# Side-chain swaps in a minibinder against a Variovorax SMI1/KNR4 family protein

The target was an SMI1/KNR4 family protein from Variovorax.

Target sequence: MQIIVSSLEDVGFLRADVADAAAGLTRLGIATDSQMGSFYLRYDGPLSSENTGFVLLDVAGARPQESIEASTALVRRKFGWPERYVVLTSFLGGGVMVYDISTEQVYGVDFEGGDALLKNGQLEPRYPSFLEFLRFFFGDASAIV

Starting binder sequence: MKLRREFYRRPEEVDKNDPEDIAEYIADRYVGVGAILSLEEVVEFMRDEIADFIRDAGSDVDLDEAAREAERILREKLRRR

Folding the sequences together gives this model.
């Protein structure tokens, strides 16, 4: 499944380093034909958006501590989250968006209790899919064609 | 809607012989984690990462010096927020 986001194409966020992205997705256990995998094989990060006020991270890259991989490792070390959860956004604002590898659902997790709710399976997804999360992040329904 | 590419330094751009530059590189990663880590935990995590960086780079930089610089830099960045 592949997403074409016209704003990303217009401003040059097309991925040039496909092999590095594919390797990062593999280390995280994310299928390249998943919604998330298809997105990150085509577009790179990290990005910020005035619509949301947070940073959507890149999967991997030259700065591992500011990537999905590095941020996920940190929360696994701190909270003991199951391996199916990966962190999509920077920690600014006291919460993160979290992708579930097994369902492609996305959670909004505040760190005033949401971390425990996620771990215990008690948190409801905020978006039914990665594509719906991207609609929110970009604020443009046509960006998800 | 406005999109911005976030530009972060690559490890290759860090002066491997300058404890303050290593410290700043590592500290920048921890500015936003106060919601999930106490300051004591952040200091511990930064020290571990600085040690890893020094080892991987083959540097002779003093770990204790770089770790102190990282804590100082982080505290300065947090005050400006």
């Amino acid at each position: 499944m592949q997403i074409i986001v016209s704003s990303l194409e217009d401003v040059g966020f097309l991925r040039a380093d496909v092999a590095d992205a594919a390797a990062g997705l593999t280390r995280l256990g994310i299928a390249t034909d998943s919604q998330m995998g298809s997105f990150y094989l085509r577009y790179d990060g990290p990005l910020s958006s005035e619509n949301t006020g947070f940073v959507l991270l890149d999967v991997a890259g030259a700065r591992p501590q500011e990537s999905i991989e590095a941020s996920t490792a940190l929360v696994r070390r701190k909270f003991g989250w199951p391996e199916r959860y990966v962190v999509l956004t920077s920690f600014l604002g006291g919460g993160v968006m979290v992708y579930d590898i097994s369902t492609e659902q996305v959670y909004g997790v505040d760190f005033e209790g949401g971390d425990a709710l996620l771990k215990n399976g008690q948190l409801e997804p905020r978006y039914p899919s990665f594509l719906e999360f991207l609609r929110f992040f970009f604020g443009d329904a046509s960006a998800i064609v | 809607m406005k999109l911005r590419r976030e530009f972060y330094r690559r490890p290759e751009e860090v002066d491997k012989n300058d404890p303050e530059d290593i410290a700043e590189y590592i500290a920048d990663r921890y500015v936003g984690v106060g919601a999930i880590l106490s300051l004591e935990e952040v200091v511990e995590f930064m020290r571990d990462e600085i040690a890893d960086f020094i080892r991987d780079a083959g540097s002779d930089v003093d770990l204790d010096e770089a770790a102190r610089e990282a804590e100082r830099i982080l505290r300065e960045k947090l005050r400006r927020r």

All structures and effects on binding were computed, not measured.

## 1. G32I + E49Y

When G32I + E49Y was introduced, predicted binding loosened relative to the starting design, the first parent sequence. Binder G32 had only grazed target F91 and L92, and binder E49 had no consistent partner. Both swaps added bulk, but the mutant could not be placed reliably on the target, so the cause remained unclear.

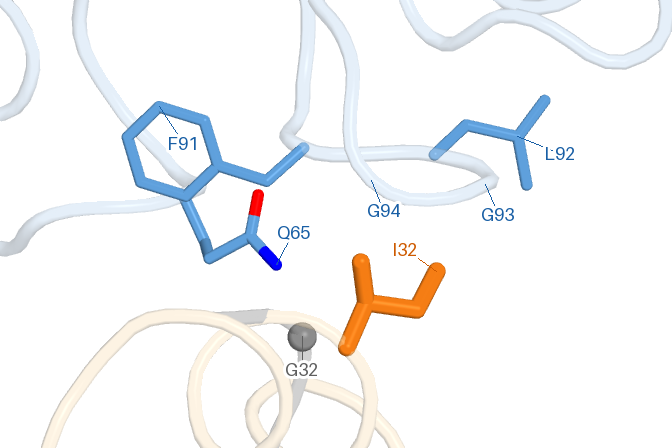
G32I near target Q65, F91 and L92, with the old side chain gray, the new one orange and target residues blue. Only one of the repeated predictions is pictured each time, with dashes for its possible hydrogen bonds; the text goes by what most predictions agree on, which may be fewer bonds.

## 2. K2S + R5A + E41Q + F45Y

The takeaway for K2S + R5A + E41Q + F45Y was that modelled binding deteriorated. Binder R5 and E41 had formed salt bridges with target D44 and K78, respectively. Binder K2 had lain against target E50, and binder F45 against target L74 and R77. No dependable pose emerged, but neither alanine nor glutamine can form a salt bridge, so lost charge pairing may have contributed.

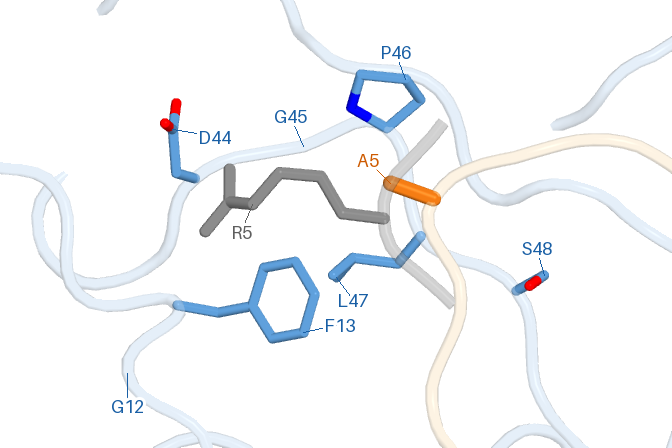
R5A near target F13, D44 and G45.

## 3. R29N + G32Q

The R29N + G32Q mutant was expected to bind about as well as the parent sequence, which was retained. In the binder's first helix, R29 had rested against target E66, while position 32 made little contact. The new amides' positions were uncertain, though the result hinted that the arginine was dispensable.

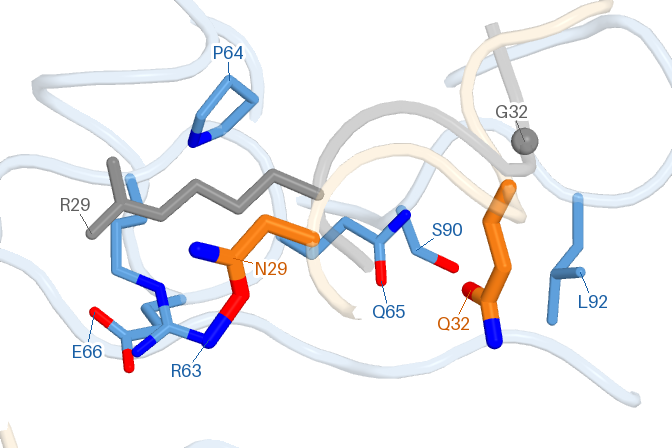
R29N + G32Q near target R63, Q65, E66 and L92.

## 4. F7N + G32D + I36F + R72E

Modelling F7N + G32D + I36F + R72E suggested essentially unchanged binding, and the swaps were not kept. Binder I36 had nestled among target L74, F79, F91 and F111. Phenylalanine kept the three aromatic partners, traded target L74 for V75 and K78, and hydrogen-bonded to K78 through its backbone.

Binder N7, D32 and E72 made little or no contact, while binder K2 gained a salt bridge to target E50. Extra contacts thus brought no clear predicted gain.

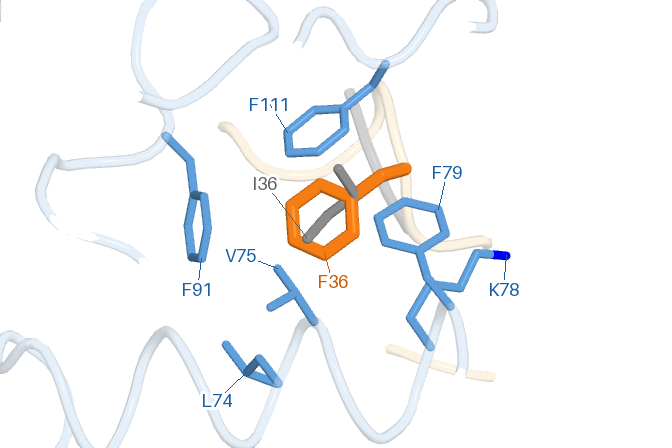
I36F among target L74, K78, F79, F91 and F111.

## 5. M1L + I36W

Once M1L + I36W was made, the computed interaction weakened. Binder M1 had touched target F138, and binder I36 had occupied the largely aromatic patch. Tryptophan may have been too large there, but without a trustworthy pose or separate mutants, neither swap could be singled out.

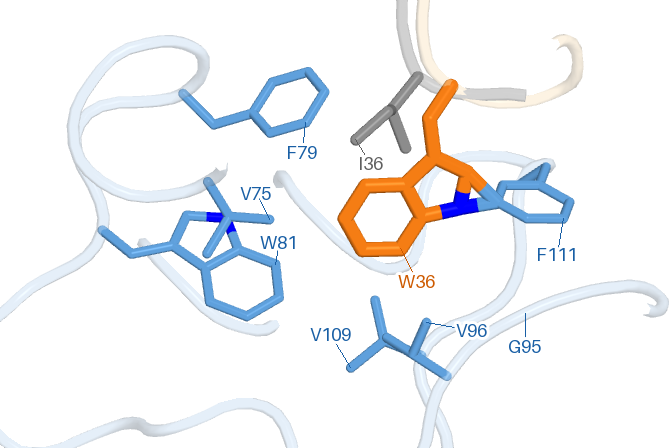
I36W near target F79, W81 and F111.

## 6. R29K + L37Q

With R29K + L37Q introduced, looser binding was predicted. Binder position 29, previously against target E66, kept its positive charge. Binder loop residue L37 had leaned on target L74 and K78, where polar glutamine plausibly made a poorer hydrophobic partner. The mutant's placement was too uncertain to confirm this.

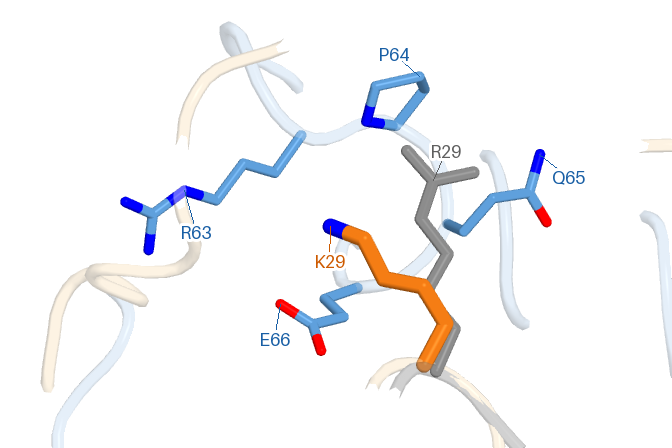
R29K overlaid on the parent sequence's pose, near target R63, Q65 and E66.

## 7. E41S + R81M

For E41S + R81M, the takeaway was a decline in predicted binding. E41, in the binder's second helix, had paired with target K78, whereas the binder's terminal R81 had no lasting contact. Losing the salt bridge was the likelier explanation, although no reliable complex was obtained.

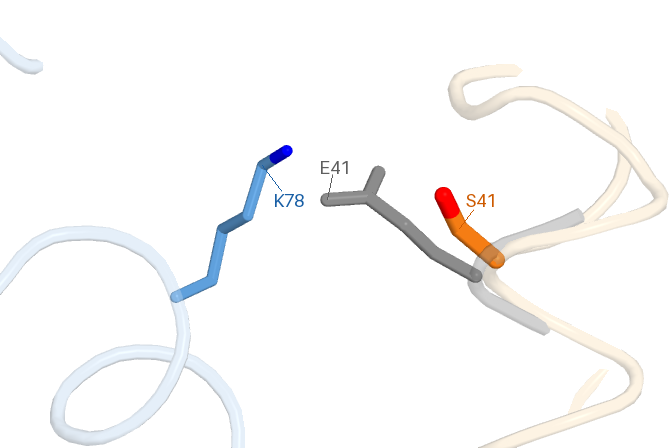
E41S overlaid on the parent sequence's pose, beside target K78.

## 8. R4E + F7G + E20D + I36F

The R4E + F7G + E20D + I36F mutant was expected to bind less tightly than the parent sequence. Binder R4 had shared a backbone hydrogen bond with target S48, while binder F7 and E20 lacked stable partners. I36F had already appeared in a neutral mutant. With the new pose unresolved, the contacts did not explain the loss.

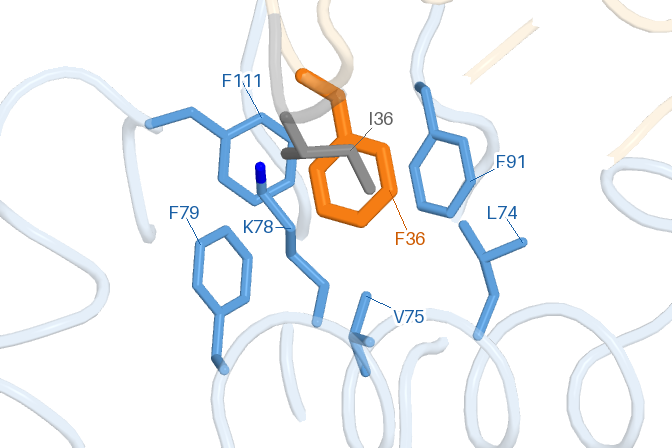
I36F beside target V75, F79, F91 and F111.

## 9. L3I + E6I

Modelling L3I + E6I suggested better binding, and this mutant became the parent sequence. On the binder's strand, position 3 kept target S49 and F138 but exchanged L8 for L47 and F137. Binder I6 retained the backbone bond to target P46 and contact with P46, S48 and V55, while losing the L47 contact and the hydrogen bond to S48. Binder Y8 gained a hydrogen bond to the target Q65 backbone.

Isoleucine is hydrophobic and favors extended backbones, which may have suited pairing along the target's strand. Either swap could have been responsible.

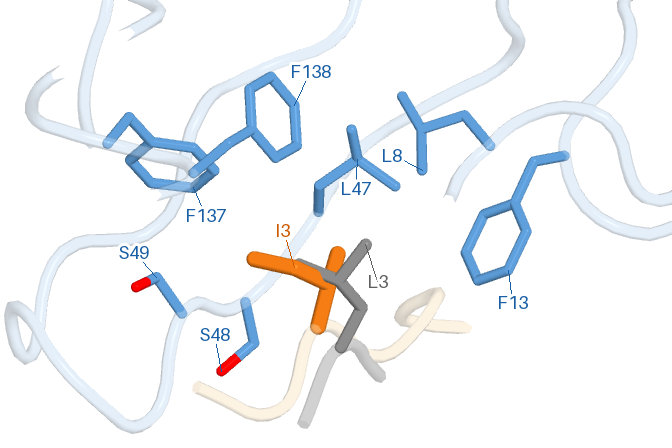
L3I among target L8, L47, S49, F137 and F138.

## 10. R4L + R5K + I6K + V33N

Once R4L + R5K + I6K + V33N was made, the predicted interaction was severely undermined. Binder R4 had bonded through its backbone, but binder R5 had paired with target D44 and hydrogen-bonded to the backbones of G12 and G45, a network lysine would struggle to reproduce. Binder I6 and V33 had contacts that included target V55 and F91, respectively, so polar replacements probably cost hydrophobic packing. No credible pose was available to test these ideas.

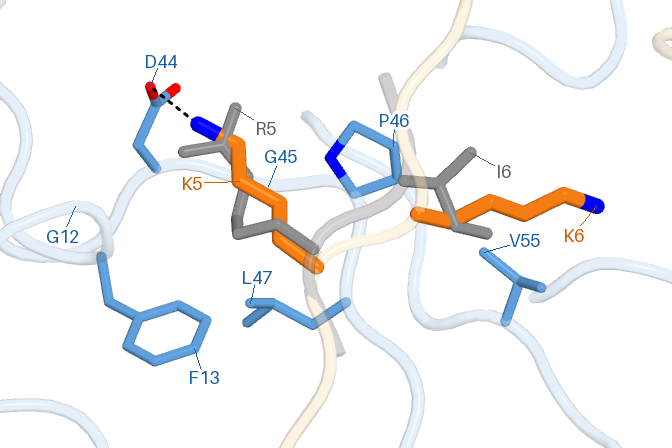
R5K + I6K near target F13, D44, P46 and V55.

## 11. Y8K + E49W

Introducing Y8K + E49W gave far looser predicted binding. Binder loop residue Y8 had lain against target P46 and E66 while bonding to Q65, whereas binder E49 only brushed target P64. Losing the tyrosine's ring and hydroxyl was a plausible cause, but the pose was uncertain and the tryptophan could also have interfered.

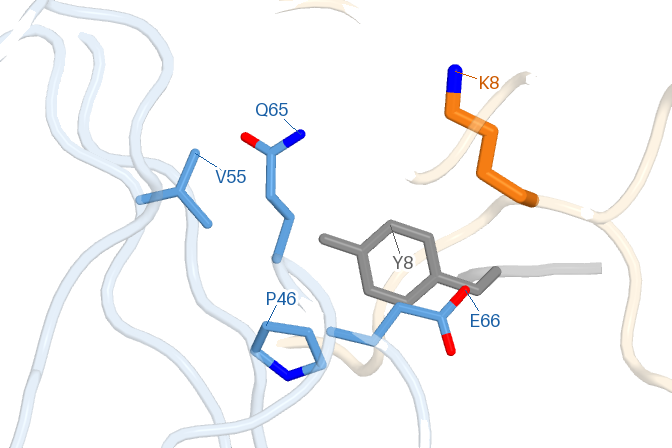
Y8K overlaid on the parent sequence's pose, near target P46, Q65 and E66.

## 12. R4E + R29S + G32D + F45Q

The takeaway for R4E + R29S + G32D + F45Q was improved predicted binding, and all four swaps were carried forward. Binder R29 had sat near the similarly charged target R63, and serine kept that contact while presumably relieving repulsion. Binder D32 now settled against target L92.

There were apparent costs too. Binder E4 kept its backbone bond to target S48 but approached the negative E50, binder Q45 only skimmed target L74 and R77, and binder L37 lost target K78. No swap could be credited alone, particularly as R4E and G32D had appeared earlier in mutants that brought no gain.

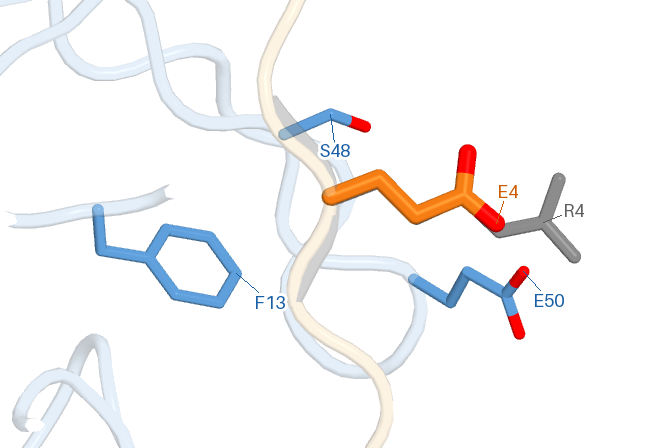
R4E near target F13, S48 and E50.

## 13. E4I + R9Y

The E4I + R9Y mutant was predicted to bind more weakly than the parent sequence. Binder I4 preserved the backbone bond and removed the like-charge pairing with target E50, while binder position 9 scarcely reached target R63 before or after. However, binder I3 traded target S49 and F137 for F13, and binder R5 lost target L47. The strand may have seated less well.

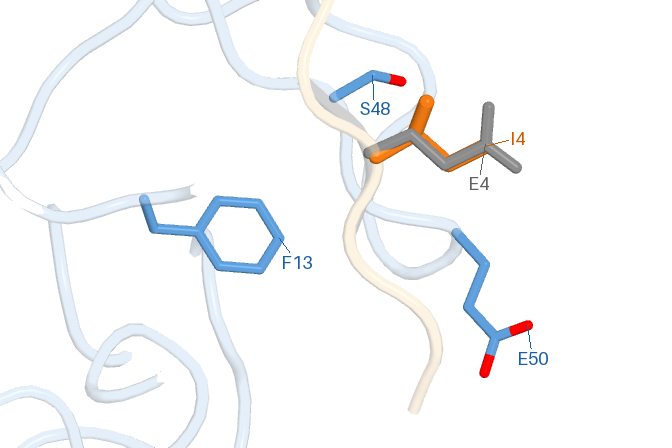
E4I near target F13, S48 and E50.

## 14. S29G + E49D

Modelling S29G + E49D suggested stronger binding, making this the new parent sequence. Binder S29 had pressed on target R63, whereas glycine lightly touched R63, P64 and Q65. Binder position 49 lost its marginal contact with target P64, and binder Y30 gained packing there. Removing the side chain at 29 may have let the helix approach this target loop, though E49D could also have contributed.

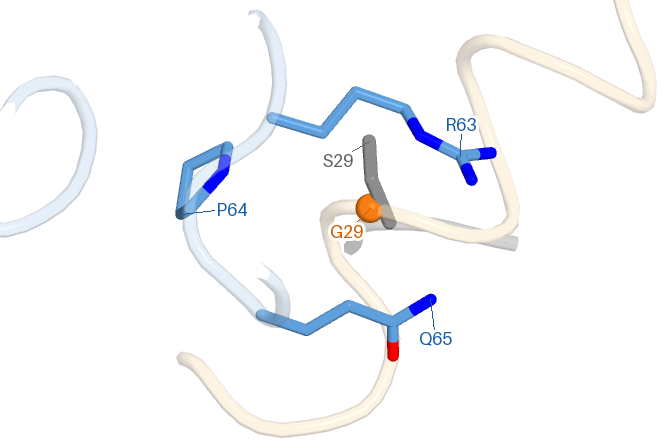
S29G beside target R63, P64 and Q65.

## 15. F7D

Once F7D was made, the computed interaction was greatly strengthened, and the swap joined the parent sequence. Neither residue at this binder loop position consistently touched the target, so direct contacts did not explain the gain.

Elsewhere, binder G29, V31 and D32 gained hydrogen bonds to target Q65. Binder R5 lost its bonds to target G12 and G45, and binder I6 lost packing against target P46. Aspartate may therefore have acted indirectly, by shifting how the binder sat.

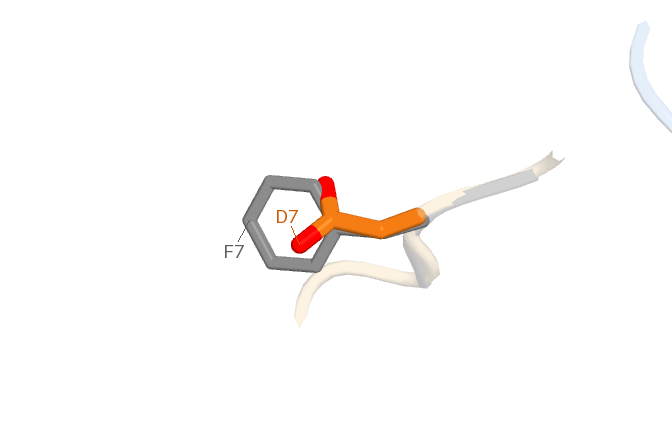
F7D, with no target residue close enough to be drawn.

## 16. I3L + E4R

When I3L + E4R was introduced, predicted binding loosened sharply. Both swaps restored starting residues. Binder L3 exchanged target L47 and F137 for S7 and F13, while binder R4 kept the backbone bond to target S48.

Farther away, binder R9, G29 and D32 lost hydrogen bonds to target R63, Q65 and S90, respectively. Binder I36 gained target L74 and binder E41 a salt bridge to target K78, apparently without compensating. Changes in the strand seemed to spread across the interface.

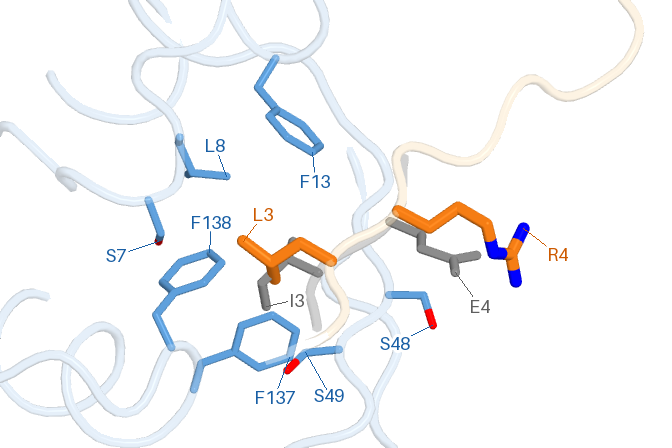
I3L + E4R near target F13, S48, S49, F137 and F138.

## What the predictions favored

The best design was mutant 15, predicted to bind far better than the start. It carried L3I + R4E + E6I + F7D + R29G + G32D + F45Q + E49D.

Final binder sequence: MKIERIDYRRPEEVDKNDPEDIAEYIADGYVDVGAILSLEEVVEQMRDDIADFIRDAGSDVDLDEAAREAERILREKLRRR

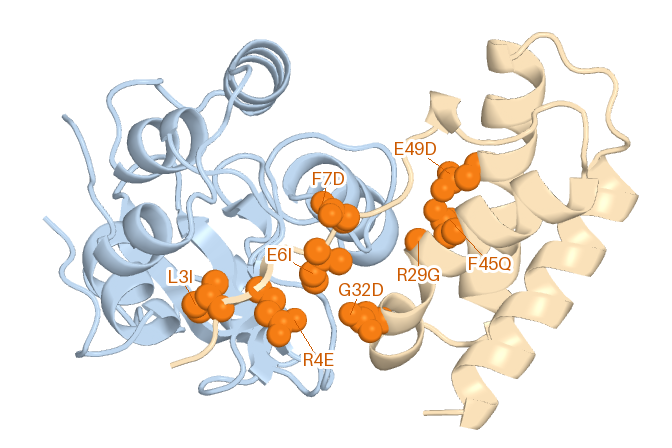
The final complex, with the target pale blue, the binder pale orange and side chains that differ from the start as orange spheres.

The predictions favored an extended binder segment whose backbone at positions 2, 4 and 6 paired with target E50, S48 and P46. Along it, the best binder placed isoleucine at 3 against target F137 and F138, glutamate at 4, arginine at 5 against target D44, and isoleucine at 6 against target V55. Aspartate at binder position 7 was the only swap whose benefit was isolated.

At target loop R63 to E66, the favored binder offered an aromatic hydrogen-bond donor in Y8, a minimal residue in G29 and a polar partner in D32. Hydrophobic binder V33, I36 and L37 covered the target patch of L74, F79, F91 and F111, with binder Q45 hydrogen-bonding to target R77 alongside.

The predictions argued against replacing binder R5, Y8 or E41, putting lysine at 6, making 33 or 37 polar, enlarging 36 to tryptophan, or reverting 3 and 4 together. Each warning came from combined swaps and remained tentative for any single position.